# Minibinder variants against a Pedobacter EF-hand domain-containing protein

The target was an EF-hand domain-containing protein from Pedobacter.

Target sequence: MKKIIVLILAFTQTIVYAQQKKVKDNFNVQIRLEKGDLNKDGLIDKTVITMDTIDTTVPLRLQIFLLQPNKKFKMVFSSTDVIEPKYVNGVHAKNQIPYFFIENGFLLMNTEKNDVRFEYKFIYKNGTFQLIKVSSVVYDGQNATTETVFDLLTGVRTETTTLLGSAKILKKNTKKMMIRPLPTLQNLRTLGNKLD

Starting binder: MRLASNSELQKFLEFLLELKSDGVPFSVTAYLTNDIGEFVVYYEEDGEIKELEAYMSVRWGDKVVNFLRSQGIEVEVIDLRVPEQ

All structures and changes in binding described here were computed, not measured.

## 1. R2N

R2N left predicted affinity about unchanged, and the parent was kept. In a binder loop, R2 had rested on target F101 and formed salt bridges with target E103 and E119, whereas asparagine held no lasting contact. Binder N6 also lost its hydrogen bond to target T145. A new salt bridge between binder K63 and target D115 may have offset these losses.

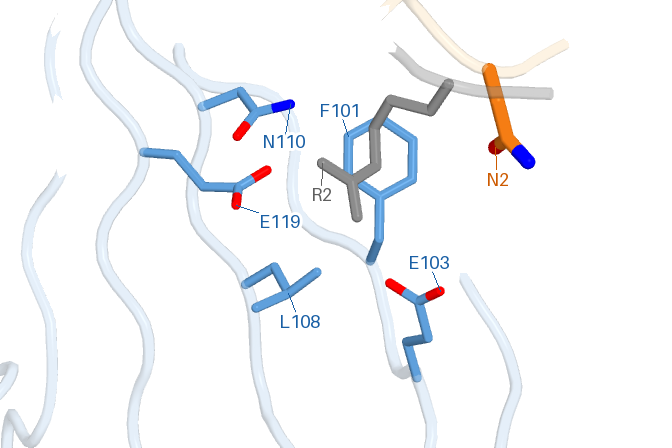
R2N near target F101, E103 and E119, with the old side chain in gray, the new one in orange and target residues in blue. These views use one predicted model apiece and draw its polar contacts as dashes; the text counts only contacts that most of the models share.

## 2. F67S

The F67S form was predicted to grip the target less tightly and was dropped. F67, in the binder's second helix, had lain against target N143, L164 and G165. With serine, the binder could not be placed reliably, probably because a small polar group cannot replace the ring's broad nonpolar surface.

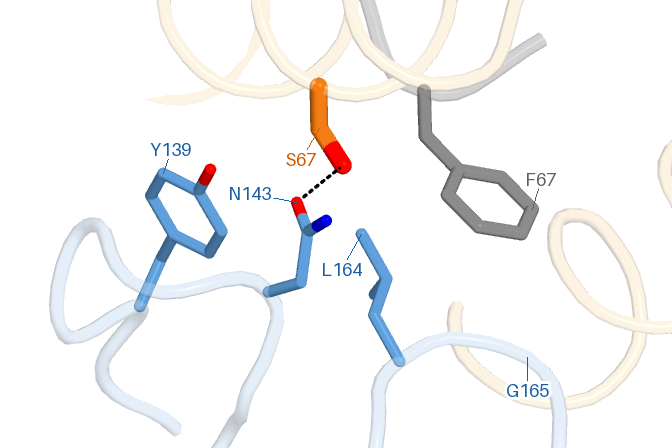
F67S beside target Y139, N143, L164 and G165.

## 3. E14D

The E14D mutant looked like a step backward in the predictions, so the parent stayed. E14, in the binder's first helix, had only grazed the target loop at G165, S166 and A167. Aspartate yielded no dependable bound arrangement. It keeps the charge but is one methylene shorter, suggesting that reach mattered here.

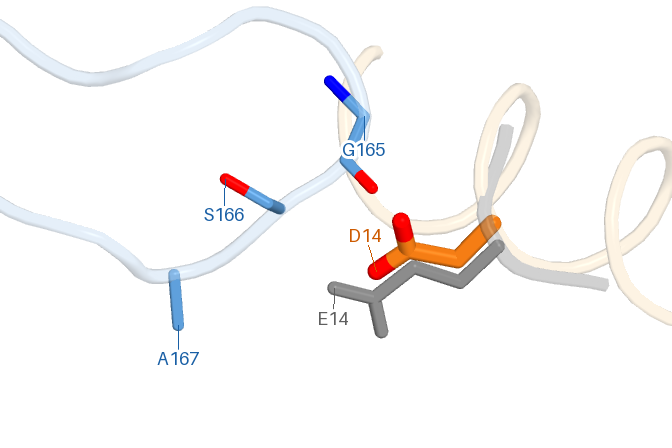
E14D next to target G165, S166 and A167.

## 4. S57A

Our calculations indicated that S57A was roughly neutral toward complex formation, and it was not adopted. S57, in the binder's third strand, had hydrogen-bonded to target E112 and leaned on target R117, while alanine merely brushed E112. Binder R59 traded its contacts with target D115 for a hydrogen bond to the target K94 backbone. The serine hydroxyl appeared dispensable.

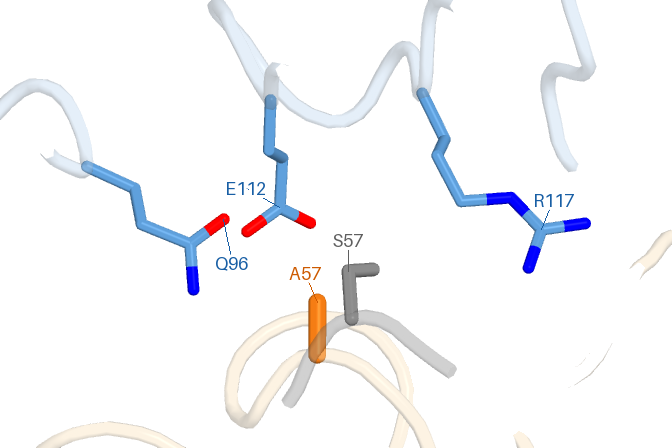
S57A with target Q96, E112 and R117.

## 5. A4E

The computed verdict on A4E was an equivalent binder, which left the parent in place. The backbone of binder loop residue A4 had hydrogen-bonded to target R117. Glutamate only skimmed target N110, R117 and E119, and binder R2 lost its salt bridge to E119. The contacts did not explain why these losses cost so little.

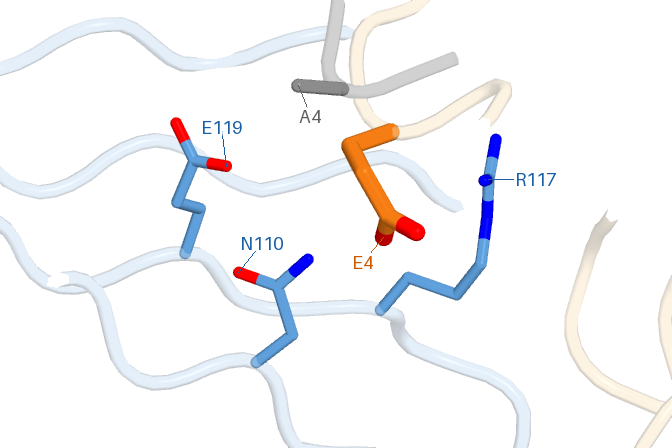
A4E near target N110, R117 and E119.

## 6. D35E

D35E kept predicted affinity about where it was and was not carried forward. Binder loop residue D35 had sat against target Y99. The longer glutamate hydrogen-bonded to that tyrosine and formed a salt bridge with target R32. The cost of desolvating and ordering a flexible side chain may have cancelled the gain.

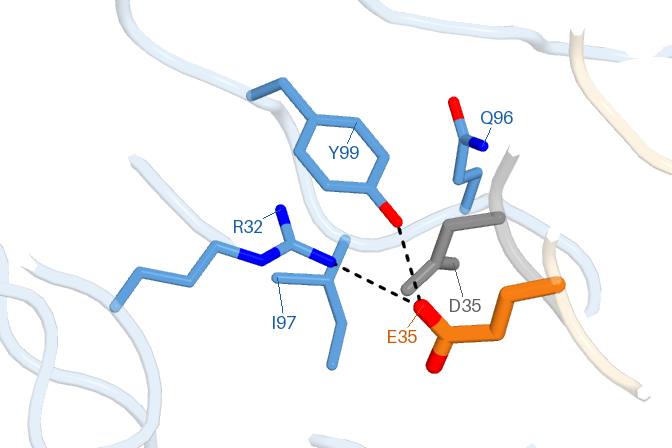
D35E among target R32, Q96, I97 and Y99.

## 7. R59P

The R59P form was expected to hold the target about as tightly, and the parent was retained. R59, in the binder's second helix, had both pressed against and formed salt bridges with target E112 and D115. Proline lost the charge but still touched both residues, suggesting that close fit counted for more than ion pairing.

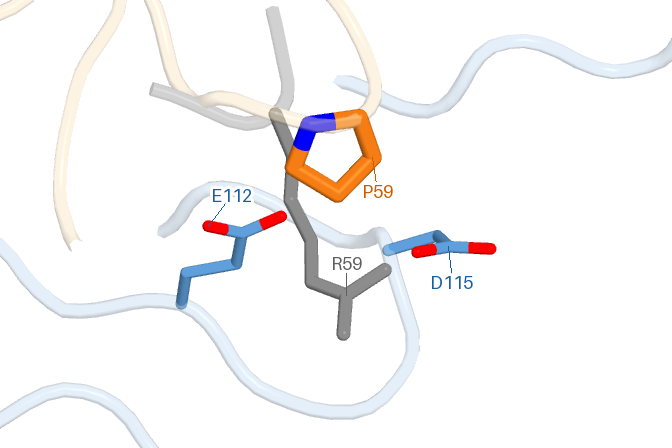
R59P facing target E112 and D115.

## 8. D35Q

As modelled, the D35Q mutant was a setback and was discarded. The binder's loop aspartate had contacted target Y99, but glutamine gave no trustworthy placement on the target. Since the similarly sized glutamate was tolerated, negative charge near target R32 may have been the important feature.

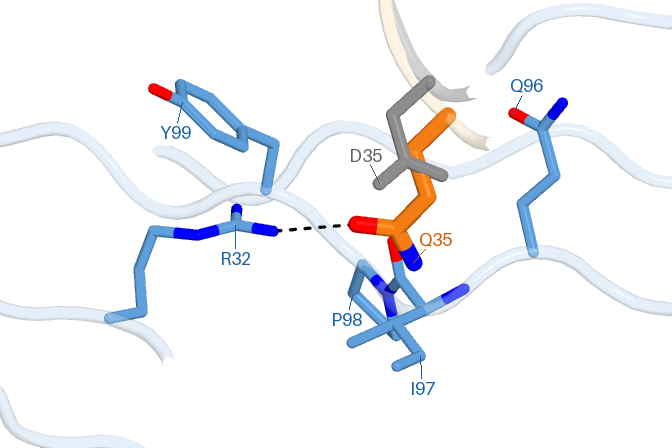
D35Q with target R32, Q96 and Y99.

## 9. Q71K

The calculations showed Q71K neither favoring nor disfavoring the complex, so the parent stood. Neither side chain at this position in the binder's second helix held a stable target contact, which probably explained the indifference. Elsewhere, binder E14 gained contact with target S166, while binder N6 lost its hydrogen bond to target T145.

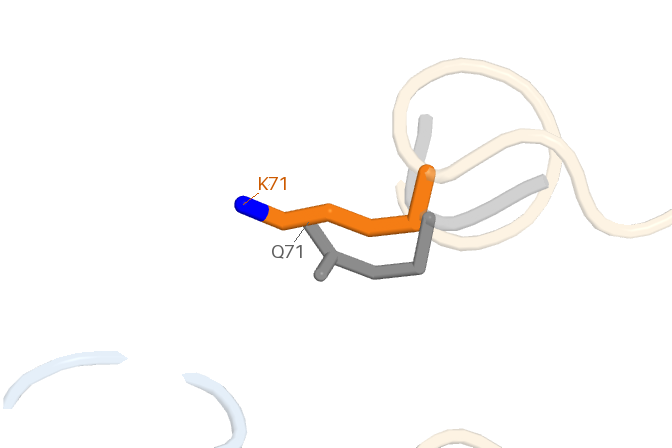
Q71K, with no target residue close enough to be drawn.

## 10. E14M

For E14M, the predicted verdict was an improved binder, and this candidate became the parent. Where the first-helix glutamate had hardly reached the target loop, methionine settled onto target G165 and S166. A long, uncharged side chain plausibly suits the backbone exposed around a glycine, consistent with the poor showing of aspartate. Binder K63 also gained a salt bridge with target D115, and binder N6 switched its side-chain hydrogen bond from target T145 to E147.

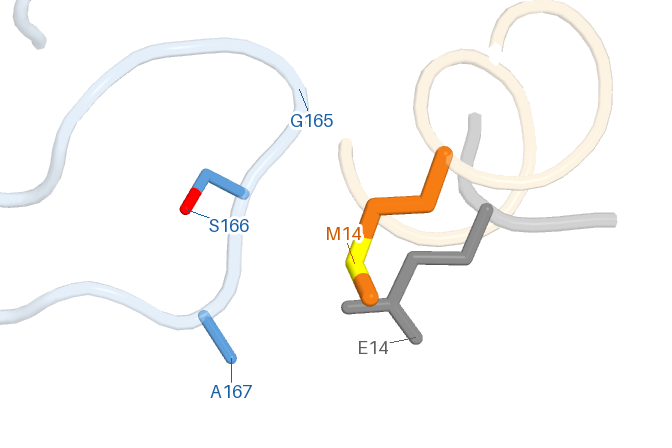
E14M alongside target G165, S166 and A167.

## 11. K63I

K63I raised predicted affinity and joined E14M in the parent. K63, in the binder's second helix, had paired with target D115 and lain against target Y139. Isoleucine gave up the salt bridge but kept the tyrosine contact, where a branched nonpolar group may fit the ring better. Binder E84 gained a hydrogen bond to target H92, while binder W60 and F67 lost touch with target V138 and N143, respectively.

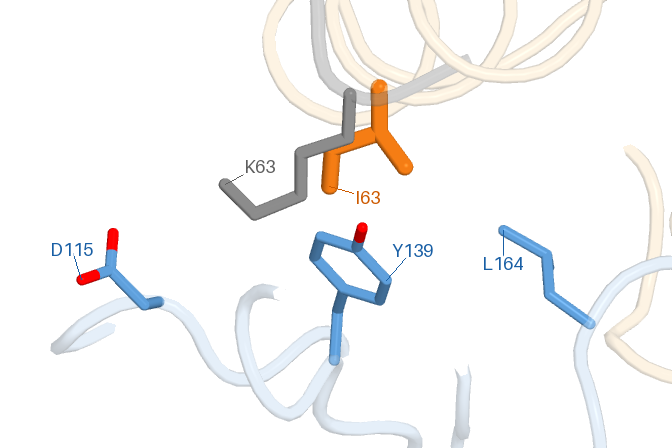
K63I near target D115, Y139 and L164.

## 12. L13H

The L13H form was computed to bind less tightly and was set aside. L13, in the binder's first helix, had covered target L164 and G165, but histidine reached only G165. Losing the hydrophobic contact between the two leucines was the likely cause, although binder E84 also stopped resting against target H92.

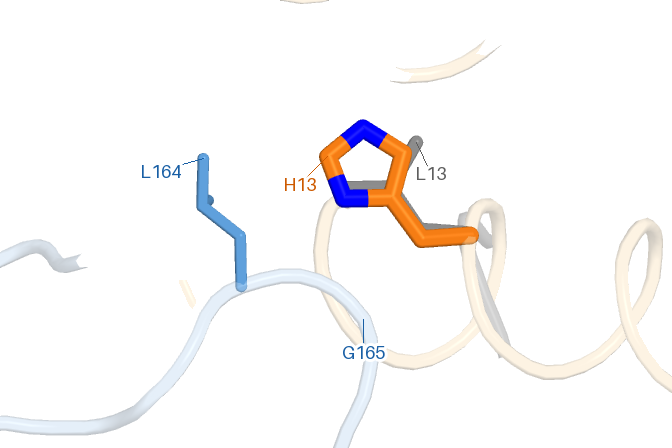
L13H beside target L164 and G165.

## 13. N6H

The N6H mutant looked like an improvement in the predictions, making N6H+E14M+K63I the parent. N6, in the binder's first helix, had touched target V137 and E147 and hydrogen-bonded to the latter. Histidine kept both neighbors, added target T145 and moved the hydrogen bond there. Its ring probably covered these target strands more fully while still offering a polar partner. Binder M14 also reached target A167, and binder R59 gained a salt bridge with target E112 and a hydrogen bond to the target D115 backbone.

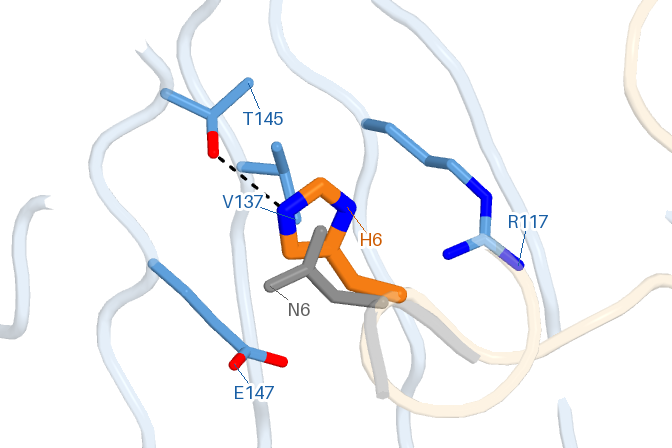
N6H with target R117, V137, T145 and E147.

## 14. R59N

Our calculations indicated that R59N disfavored complex formation, so arginine stayed. In the binder's second helix, R59 had supplied packing and salt bridges to target E112 and D115, plus a bond to the D115 backbone. Asparagine scarcely reached either residue. Binder D35 lost its backbone hydrogen bond to target Q96, and binder W60 lost contact with target L164. Because proline had been tolerated, albeit in an earlier parent, lost packing seemed a better explanation than lost charge.

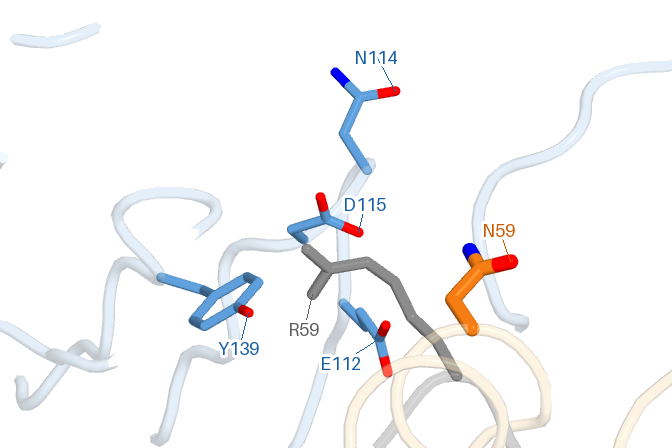
R59N near target E112, N114, D115 and Y139.

## 15. Q85M

The modelled verdict on Q85M was an equivalent binder, and the parent was unchanged. Q85, the binder's last residue, had made a backbone hydrogen bond to target Y87, whereas methionine made no persistent contact. Chain ends are often mobile, so that bond may have contributed little.

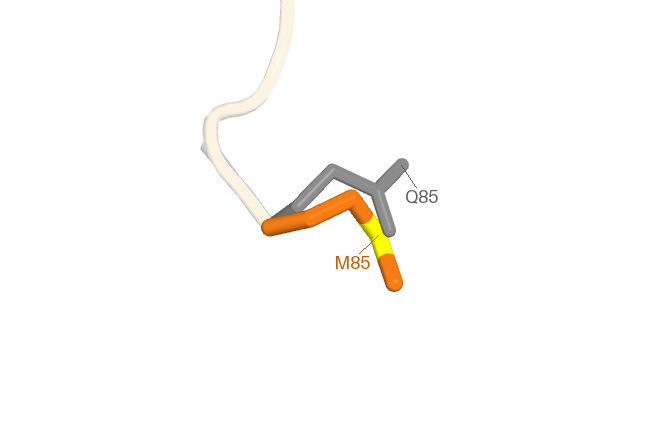
Q85M, with no target residue near enough to be shown.

## 16. I36L

I36L lowered predicted affinity and was rejected. Both side chains, on the binder's second strand, rested on target Y99. With leucine, however, binder L3 lost its own contact with Y99, and binder R59 lost its bond to the target D115 backbone. Isoleucine's branching close to the backbone may have helped hold the surrounding interface in position.

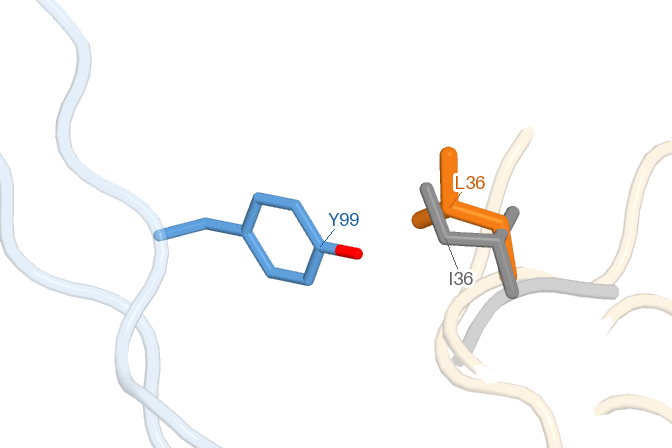
I36L next to target Y99.

## 17. S5T

The S5T form was predicted to grip about as tightly as the parent, which was kept. Binder loop residue S5 had lightly touched target R117, and threonine grazed both R117 and target E119. Binder R2 lost its salt bridge with E119, again without an evident penalty.

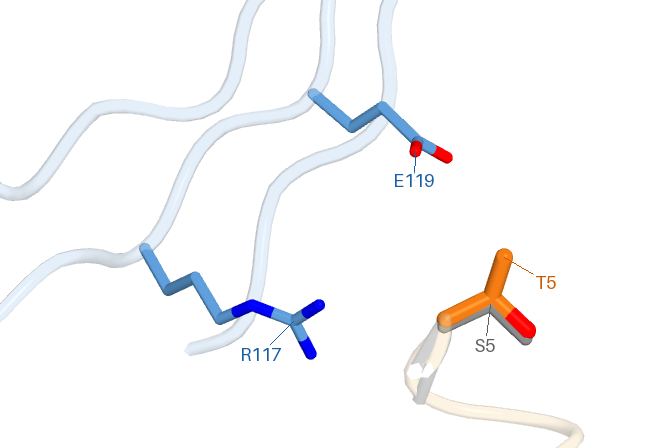
S5T beside target R117 and E119.

## 18. E84H

The E84H mutant looked like a wash in the calculations and was not retained. E84, in the binder's terminal loop, had both touched and hydrogen-bonded to target H92. Histidine preserved only the packing, suggesting that the hydrogen bond added little.

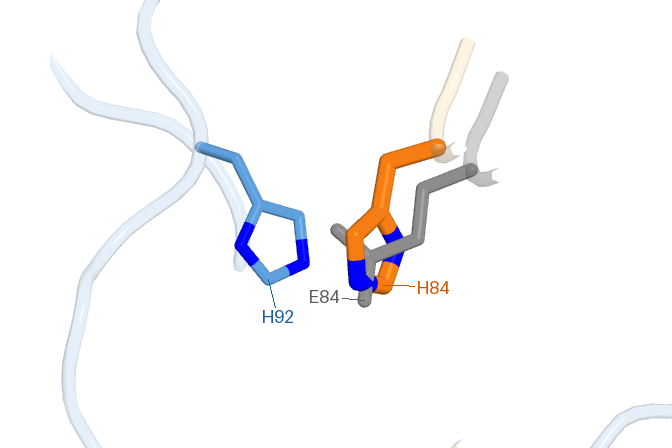
E84H with target H92.

## Final design

The best design was N6H+E14M+K63I. It was predicted to bind far better than the starting binder, and its interface was modelled with confidence.

Final sequence: MRLASHSELQKFLMFLLELKSDGVPFSVTAYLTNDIGEFVVYYEEDGEIKELEAYMSVRWGDIVVNFLRSQGIEVEVIDLRVPEQ

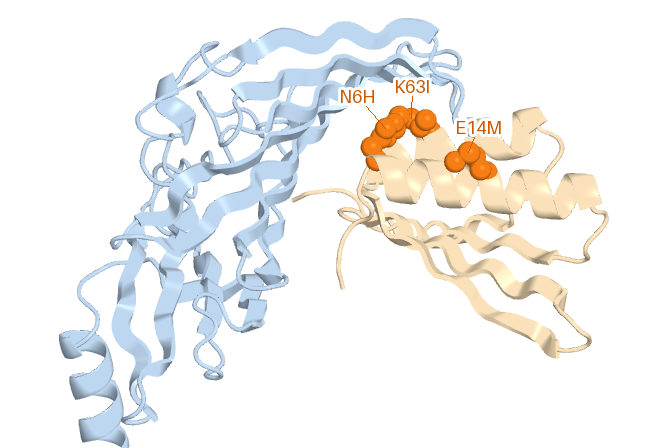
The whole final complex, with the target in pale blue, the binder in pale orange and the side chains that differ from the start as orange spheres.

## What the target wants from a binder

The predictions favored nonpolar cover for the target loop from L164 to A167, supplied by binder L13, M14, L17 and F67. On the target strands, they favored histidine at binder position 6, against V137, T145 and E147, and isoleucine at binder positions 63 and 36, against Y139 and Y99 respectively. Binder W60 spanned the strands and loop, and binder Q10 hydrogen-bonded to the target backbone, but these two and L17 were never varied.

Binder position 35 did best with an acidic side chain, and position 59 with one that fitted closely against target E112 and D115. The predictions disfavored histidine at binder position 13, aspartate at 14, glutamine at 35, leucine at 36, asparagine at 59 and serine at 67. The mutations tried at binder positions 2, 4, 5, 57, 71, 84 and 85 made little difference. Overall, predicted binding appeared to depend more on well-fitted packing than on additional salt bridges.